# Mutating a nanobody against an Ahrensia GP-PDE domain protein

The target is a GP-PDE domain-containing protein from Ahrensia, possibly just one domain of it. The site spans two helical stretches and nearby loops, where charged side chains lie among nonpolar ones.

Target sequence: MSDLSFLTRSPIAHRGLHDGNKAVFENSMAAMLAAVEHGYAIELDVQLSGDDRAMVFHDSKLGRVTANQNPVKALKASELAEITLGGTSDVVNTLEEVLHAVNGKVSVVIEMKGDGNQADAERLARAVAGAVEDYNGEVAVMSFEHDLLQAFRATGSKCPLGLTALGVDDAALEKHRAALDYGIEFVSFYVKELPNAFVSEVREIHKMPVITWTVRTQDDVALTNQYADQMTFEGFLP

Starting nanobody: QVQLVETGGGLVQPGGSLRLSCTASGFTLSKSTNTWYRQAPGKQRELVAVIRNFYPQENYTDSVRGRFTISRDNTKNMVYLQMNSLKPEDTAVYYCNVYTKGSWGQGTQVTVSS

Modelled complex:
Amino acid sequence: MSDLSFLTRSPIAHRGLHDGNKAVFENSMAAMLAAVEHGYAIELDVQLSGDDRAMVFHDSKLGRVTANQNPVKALKASELAEITLGGTSDVVNTLEEVLHAVNGKVSVVIEMKGDGNQADAERLARAVAGAVEDYNGEVAVMSFEHDLLQAFRATGSKCPLGLTALGVDDAALEKHRAALDYGIEFVSFYVKELPNAFVSEVREIHKMPVITWTVRTQDDVALTNQYADQMTFEGFLP
Amino acid sequence: QVQLVETGGGLVQPGGSLRLSCTASGFTLSKSTNTWYRQAPGKQRELVAVIRNFYPQENYTDSVRGRFTISRDNTKNMVYLQMNSLKPEDTAVYYCNVYTKGSWGQGTQVTVSS
């Protein structure tokens, strides 16, 4: 069993330490380096490029935070590297570029974003497994998508794997429990739905850490302190 | 369709022992995490013990740790719950389950009473 104390040691900056996409954009190199400077762990998102690279970007399409309206997977990594975030000089980076810049100074939690296509899930999982294989820092990988969890474990990577989840109706709880068969070692759960039976079972019976997302208020901090083990935060300095 | 059948319950004195058995048809138990749940009258069903298809192999809720042992016999496709040092608060209907399929059987009643 992996030592996962790094997941709970420090608050985790959601998409790096950004300022709400004003001067420092989410998932930018500047946001990553700001998290390093403050000693926060980093959560970041990865999407598959057209040439099968793991690109650090949250949405499937570029248009919310760039002038480009294309899907991420429509462009090669080299084309994405020329696209600026808002009016800043930051560009869309590969996962490898971000990991190299972080250089093991803080923990990194990588969320893989699925598109519903099994072949793309396999390609993204391989790209992420390759990027973390020789990385000497503390790193973990997670996803909402069960196909990505299974695809990542199938790569043979020993990197810690987690479930990102929300939903507390009976069907959702059963779906979350099924993910335990994919070799997950931690859970990242929506803070507004604490407490719940799945998180209680994970912490108390399975003895796995639970981190929360996305903590934005002191009420969210209180829920995390009471029912979980660490927060993924945004919009304040904990 | 997965079908799970629990047996081995009964009436037992405090401090006594019982061994519950769970058989499965339509599913190979070693392919999924196997669980024992219990439900006392007027309470919600609670997870008691797990034996996982991944590391770590076995774990328990704190109230039964050291007294209950979950085990699996892959040759017979059966999972067991050995319950020792039974207490009145262990009185419940006990159910086995697998995470891959959420079907519930009838369960088996355990009553701990002097």
């Amino acid at each position: 069993m992996s030592d996962l104390s790094f997941l709970t040691r420090s608050p985790i900056a959601h998409r790096g330490l950004h300022d709400g996409n004003k001067a420092v954009f989410e998932n930018s190199m500047a946001a990553m380096l700001a998290a390093v400077e403050h000693g926060y762990a980093i959560e970041l998102d990865v999407q598959l490029s057209g040439d099968d690279r793991a690109m650090v970007f949250h949405d499937s399409k570029l248009g919310r935070v760039t002038a480009n309206q294309n899907p991420v997977k429509a462009l090669k990594a080299s084309e994405l590297a020329e696209i600026t975030l808002g009016g800043t000089s930051d560009v869309v980076n590969t996962l490898e570029e971000v990991l190299h810049a972080v250089n093991g100074k803080v923990s990194v939690v990588i969320e893989m974003k699925g598109d519903g296509n099994q072949a793309d899930a396999e390609r993204l999982a391989r790209a992420v497994a390759g990027a973390v294989e020789d990385y000497n820092g503390e790193v973990a990988v997670m996803s909402f998508e069960h196909d990505l969890l299974q695809a990542f474990r199938a790569t043979g990577s020993k990197c810690p794997l987690g479930l990102t989840a929300l939903g507390v109706d009976d069907a959702a709880l059963e779906k979350h429990r099924a993910a335990l068969d994919y070799g997950i070692e931690f859970v990242s759960f929506y803070v507004k739905e604490l407490p719940n039976a799945f998180v209680s079972e994970v912490r108390e019976i399975h003895k796995m850490p639970v981190i929360t997302w996305t903590v934005r208020t002191q009420d969210d901090v209180a829920l995390t302190n009471q029912y979980a083990d660490q927060m993924t935060f945004e919009g304040f300095l904990p | 369709q997965v079908q799970l059948v629990e047996t081995g319950g009964g009436l037992v004195q405090p401090g006594g022992s019982l061994r519950l058995s769970c058989t499965a048809s339509g599913f190979t138990l070693s392919k999924s995490t196997n669980t024992w749940y219990r439900q006392a009258p007027g309470k919600q069903r609670e997870l008691v013990a797990v034996i996982r298809n991944f590391y770590p192999q076995e774990n328990y809720t704190d109230s039964v740790r050291g007294r209950f042992t979950i085990s699996r016999d892959n040759t017979k496709n059966m999972v067991y719950l050995q319950m020792n040092s039974l207490k009145p608060e262990d009185t419940a209907v006990y159910y086995c389950n697998v995470y891959t399929k959420g079907s519930w059987g009838q369960g088996t009643q355990v009553t701990v009473s002097s």

All structures and binding effects described here are computed, and none has been measured. Numbering is sequential along each chain and follows no antibody scheme.

In the starting model, the binder's Ser32 and Thr33 in CDR1 and Thr100 in CDR3 hydrogen-bond to target Asp181. Binder Tyr99 lies against target Arg177, Leu180 and His206. CDR2 meets target Ile205, His206, Gly183 and Met1, while framework Leu47 rests on target Glu201 and Ile205. Every mutation is in the binder, and each design is compared with the baseline, the best design up to that point.

## Design 1: Arg52→His, Tyr55→Met, Tyr99→Leu

These mutations are predicted to impair binding. In the baseline, Arg52 and Tyr99 both hydrogen-bond to target His206, while Tyr55 only grazes target Met1. Leucine has no hydrogen-bonding group and histidine is shorter than arginine, which may explain the loss, but the variant cannot be placed reliably.

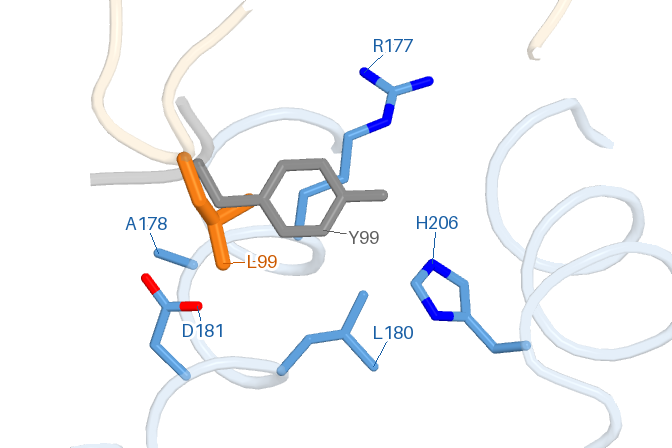
Tyr99→Leu overlaid on the earlier pose near target Arg177, Leu180 and His206, with the old side chain gray, the new one orange and target residues blue. Dashes in these pictures mark polar contacts in a single prediction; the text goes by what most predictions agree on, which may be fewer bonds.

## Design 2: Pro56→Ile, Tyr99→Ile

Predicted affinity falls with this pair. Pro56 in CDR2 contacts target Met1 in the baseline, and the variant has no dependable pose. Isoleucine at 99 offers nonpolar bulk without tyrosine's flat ring or hydroxyl, a plausible cost, though the proline replacement may contribute.

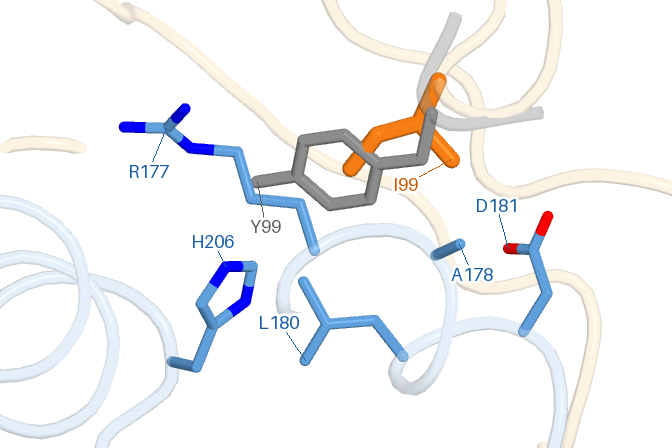
Tyr99→Ile beside target Arg177, Leu180 and His206.

## Design 3: Val50→Ser, Asn59→Tyr, Thr100→Leu

The combination is predicted to be deleterious. Before mutation, Val50 sits against target Ile205 and His206, Asn59 hydrogen-bonds to the Ile205 backbone, and Thr100 bonds to target Asp181. The new arrangement is uncertain, but it probably gives up both nonpolar contact and hydrogen bonding.

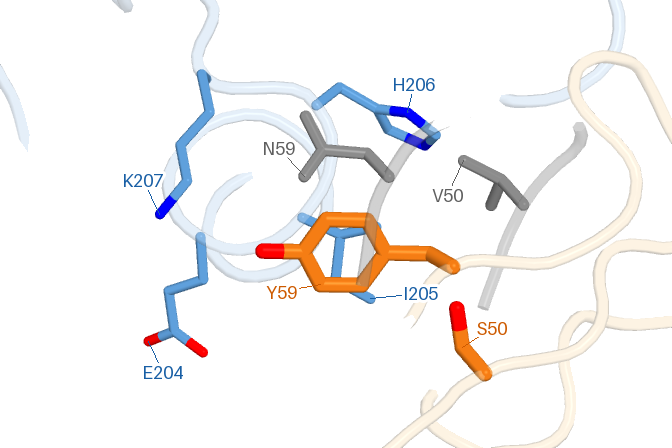
Asn59→Tyr and Val50→Ser near target Ile205, His206 and Lys207.

## Design 4: Ser32→Gln, Arg52→Lys, Asn53→Thr

Together these are predicted to diminish binding. Baseline Ser32 bonds to target Asp181 and Arg52 to target His206, whereas Asn53 has no steady partner. Glutamine and lysine keep the polarity but alter the reach, perhaps spoiling those bonds, although no reliable pose confirms it.

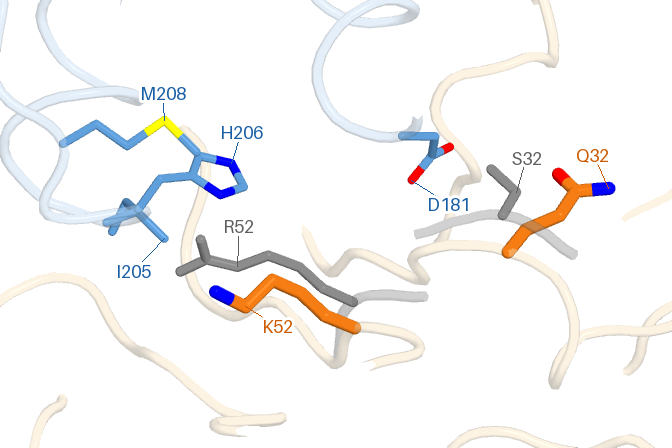
Arg52→Lys and Ser32→Gln with target Asp181, His206 and Met208.

## Design 5: Phe54→Leu

This CDR2 mutation is predicted to improve binding and becomes the baseline. Phenylalanine lies against target Gly183, which the smaller leucine only brushes, and framework Thr61 gains contact with target Ile205. Removing the ring may let the nanobody settle more comfortably.

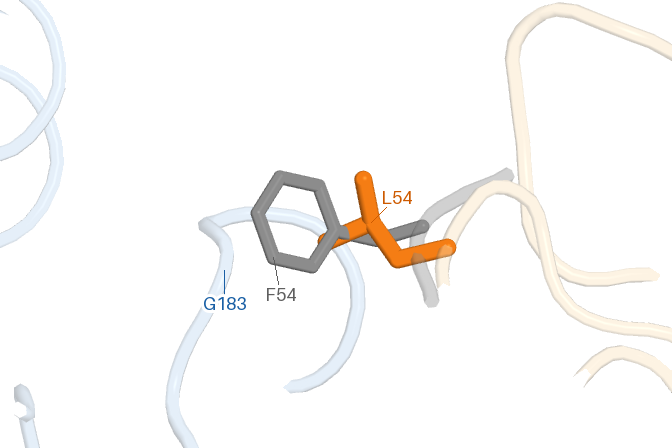
Phe54→Leu next to target Gly183.

## Design 6: Tyr99→Glu

Predicted affinity falls sharply. In this baseline the tyrosine rests against target Arg177 and Leu180, while the glutamate variant finds no convincing pose. A carboxylate might in principle pair with Arg177, but losing the ring and bringing negative charge near target Asp181 likely outweigh that.

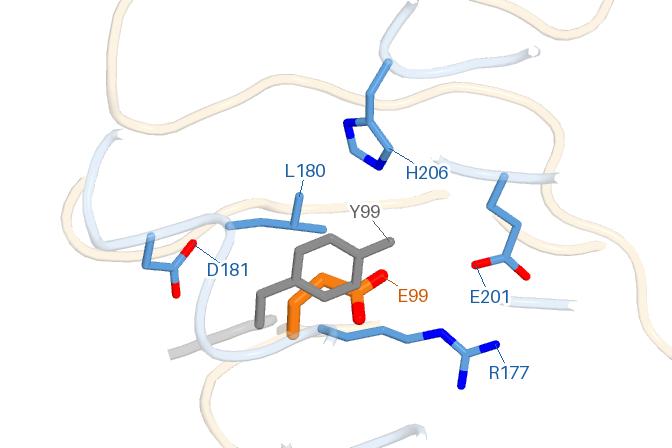
Tyr99→Glu among target Arg177, Leu180, Asp181 and His206.

## Design 7: Val50→Ile, Arg52→Tyr, Tyr55→Leu

These CDR2 mutations are predicted to destabilize the complex severely. In the baseline, Val50 contacts target Ile205 and His206, Arg52 skims target His206 and Met208, and Tyr55 leans on target Met1. Isoleucine and a rigid ring might crowd the His206 region, but without a trustworthy pose the cause stays open.

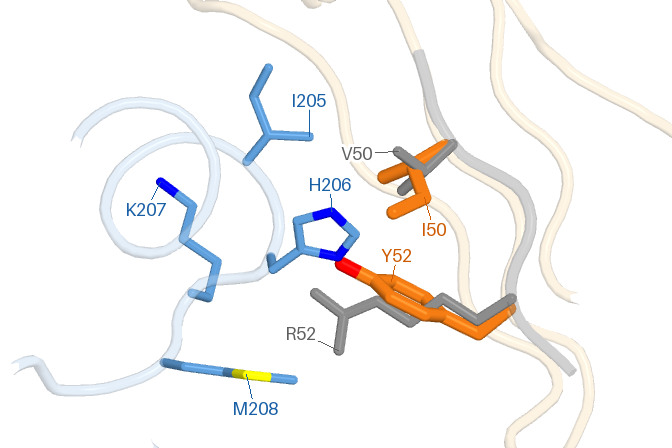
Arg52→Tyr and Val50→Ile overlaid on the earlier pose near target Ile205, His206 and Met208.

## Design 8: Tyr99→Asn

Asparagine here is predicted to be strongly deleterious. The ring that covers target Arg177 and Leu180 is gone, and the variant's placement is unresolved. Since asparagine is uncharged, the problem it shares with glutamate is probably the loss of a broad aromatic surface.

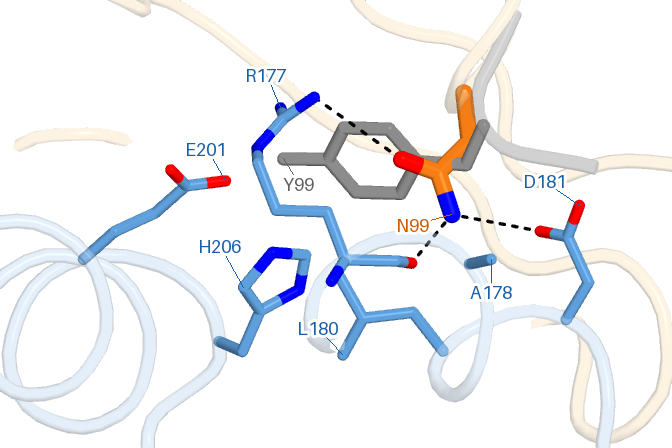
Tyr99→Asn with target Arg177, Leu180 and His206.

## Design 9: Thr33→Ser, Asn53→Lys, Leu54→Val

This set is predicted to boost binding and is carried forward. Ser33 preserves threonine's backbone and side-chain hydrogen bonds to target Asp181. Lys53 reaches that aspartate where asparagine has no steady contact, and Tyr99 now touches it too. Val54 lightly meets target Leu180, Asp181 and Gly183, while Val50 loses target Ile205 and Pro56 loses target Met1. Positive charge beside Asp181 is an attractive explanation, but no variant isolates it.

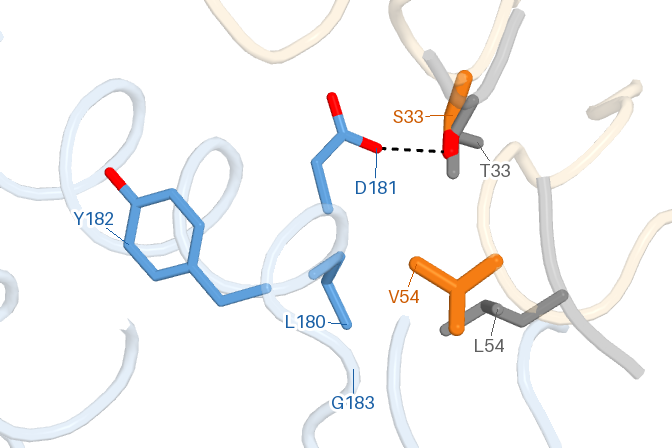
Thr33→Ser and Leu54→Val beside target Leu180, Asp181 and Gly183.

## Design 10: Glu58→Ile, Thr100→Ser, Lys101→Glu

Predicted affinity rises, and all three mutations join the baseline. Neither position 58 in CDR2 nor 101 in CDR3 holds a steady target contact before or after. Ser100 only grazes target Asp181 in place of threonine's hydrogen bond, and Tyr99 loses its contact there. The contacts do not explain the gain.

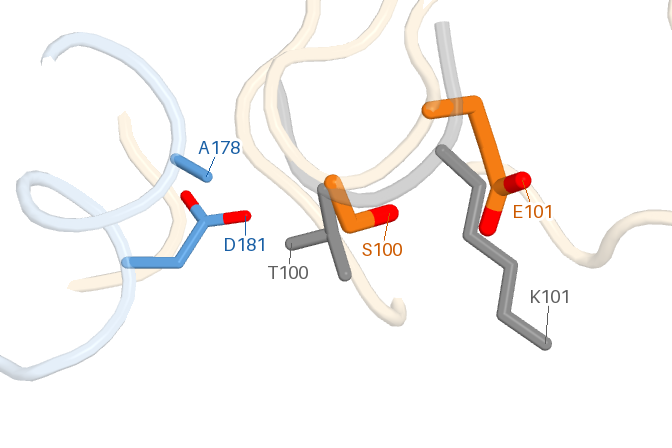
Thr100→Ser and Lys101→Glu with target Ala178 and Asp181.

## Design 11: Tyr55→Asp

The mutation is predicted to be neutral, so the baseline stays. Tyrosine only brushes target Met1, and aspartate has no steady partner. Arg52 also stops resting on target His206, with no evident net cost. Position 55 appears peripheral.

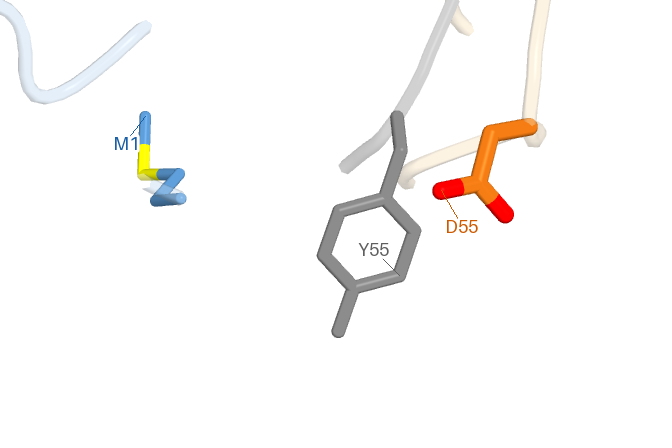
Tyr55→Asp near target Met1.

## Design 12: Tyr55→Asp, Pro56→Gly

This pair is predicted to stabilize the complex, and both mutations are kept. Neither new residue engages the target steadily, the faint contact of Tyr55 with target Met1 disappears, and Arg52 loses a hydrogen bond to the backbone of target Leu180. Because Asp55 alone makes no difference, the gain points to Gly56, at least alongside Asp55. The contacts offer no reason, but replacing rigid proline with flexible glycine may let CDR2 relax.

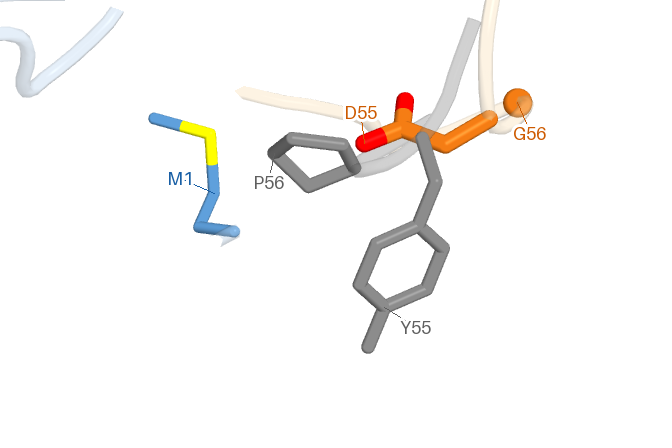
Tyr55→Asp and Pro56→Gly near target Met1.

## Design 13: Ser100→Leu

Predicted affinity is essentially unchanged, and serine stays. Leucine settles against target Ala178 and Asp181, where serine only skims the latter. Tyr99 regains contact with Asp181, while Val54 loses target Gly183. There seems to be room for a larger side chain, but little reward for filling it.

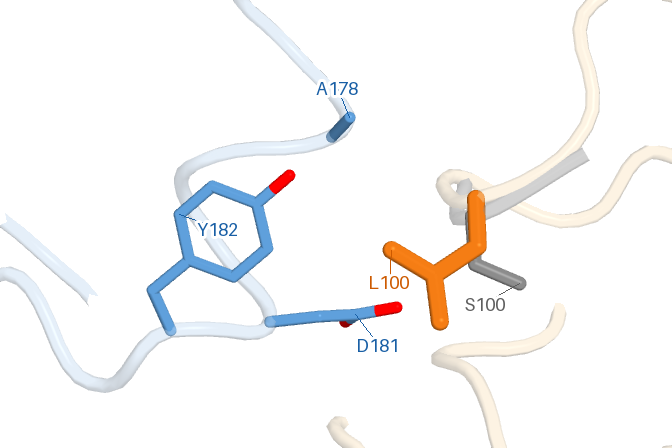
Ser100→Leu beside target Ala178, Asp181 and Tyr182.

## Design 14: Ser33→Phe, Asn97→Pro

These mutations are predicted to impair binding greatly. Phe33 keeps the backbone hydrogen bond to target Asp181 and spreads over target Arg177, Leu180 and His206, but serine's side-chain bond is lost. In CDR3, Pro97 gives up asparagine's faint contact with target Glu174.

Elsewhere, Val50, Val54 and Tyr99 gain contact with target Ile205, Glu185 and Glu174, respectively, while Tyr37, Val54 and Tyr99 lose target Arg177, Asp181 and Leu180. Phenylalanine may compete for the surface Tyr99 occupies, or proline may distort the base of CDR3.

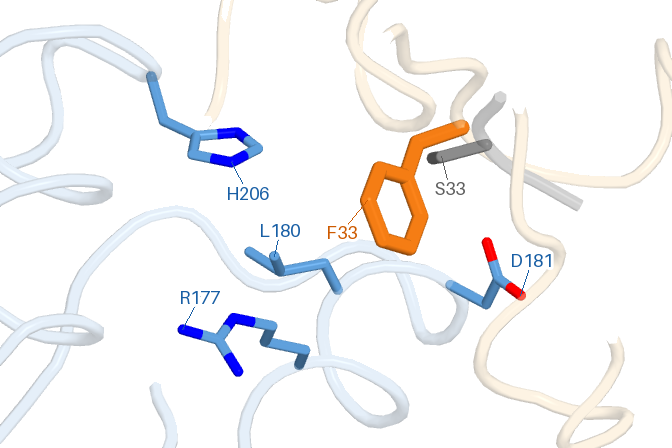
Ser33→Phe with target Arg177, Leu180, Asp181 and His206.

## Design 15: Ser33→Glu, Tyr99→Lys

A large fall in predicted affinity follows. Baseline Ser33 hydrogen-bonds to target Asp181, and Tyr99 covers target Arg177 and Leu180 while bonding to target His206. No credible pose emerges for the variant. Glutamate would face an aspartate and lysine an arginine, so repulsion may compound the loss of the original side chains.

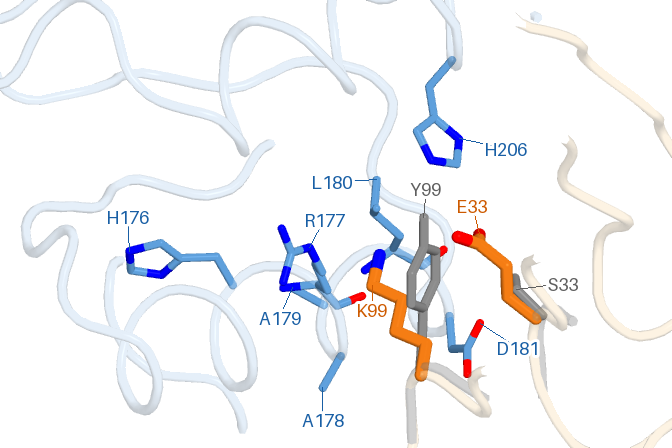
Tyr99→Lys and Ser33→Glu overlaid on the earlier pose near target Arg177, Leu180, Asp181 and His206.

## Design 16: Asn59→Arg

Arginine at this CDR2 position is predicted to be neutral and is not adopted. It retains asparagine's contact with target Ile205 and also reaches target Lys207. The added contact may be offset by bringing positive charges together.

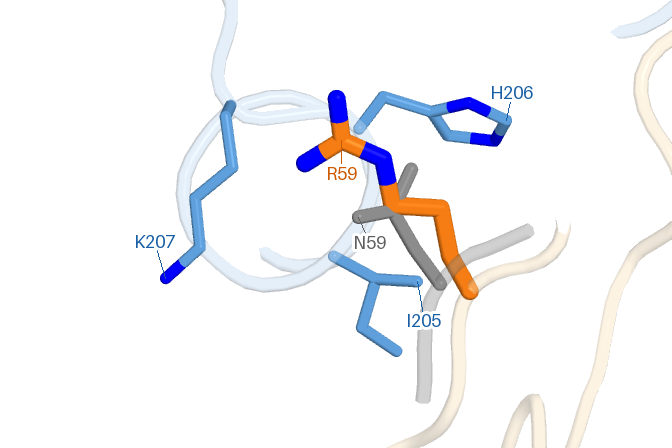
Asn59→Arg beside target Ile205, His206 and Lys207.

## The final design

Design 12 is the best overall, with predicted binding far better than that of the starting nanobody. It carries Thr33→Ser, Asn53→Lys, Phe54→Val, Tyr55→Asp, Pro56→Gly, Glu58→Ile, Thr100→Ser and Lys101→Glu.

Final sequence: QVQLVETGGGLVQPGGSLRLSCTASGFTLSKSSNTWYRQAPGKQRELVAVIRKVDGQINYTDSVRGRFTISRDNTKNMVYLQMNSLKPEDTAVYYCNVYSEGSWGQGTQVTVSS

Its interface is modelled with confidence and extends well into the framework. There, Tyr37 hydrogen-bonds to target Arg177 and Glu201, and Trp104 to target Glu174. Binder Arg65 remains close to target Lys207, a like-charge pairing that no design tests.

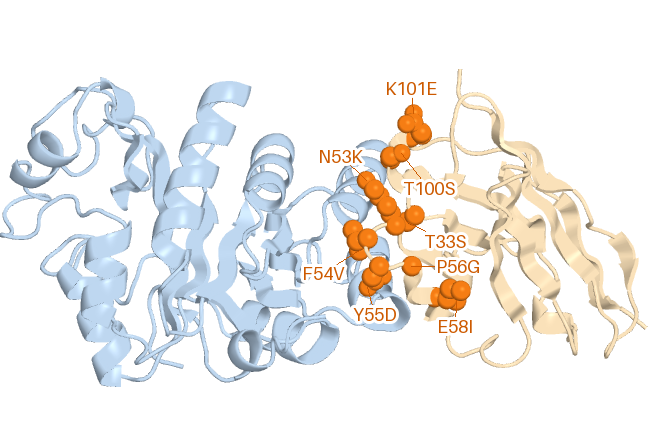
The whole final complex, with the target pale blue, the binder pale orange and side chains that differ from the start as orange spheres.

## What this target wants from a binder

The predictions favor tyrosine at binder position 99, with its ring against target Arg177, Leu180 and His206 and its hydroxyl available to His206. Every design replacing it loses predicted affinity, and glutamate or asparagine alone is enough for a steep drop.

Around target Asp181, they favor small hydrogen-bond donors at binder positions 32 and 33, possibly helped by lysine at 53. Position 54 appears to prefer an aliphatic side chain smaller than phenylalanine, and glycine is favored over proline at 56 when Asp55 precedes it. Binder Leu47, Val50, Arg52, Asn59 and Thr61 cover the target helix bearing Ile205 and His206, while Tyr37 and Trp104 add framework hydrogen bonds. Positions 55, 59 and 100 each tolerate a quite different side chain.

The predictions argue against removing the ring at 99 and, more tentatively because the mutations come in groups, against bulk or negative charge at 33 and replacing Val50 or Arg52. Extra contact alone does not reliably raise predicted affinity at this site.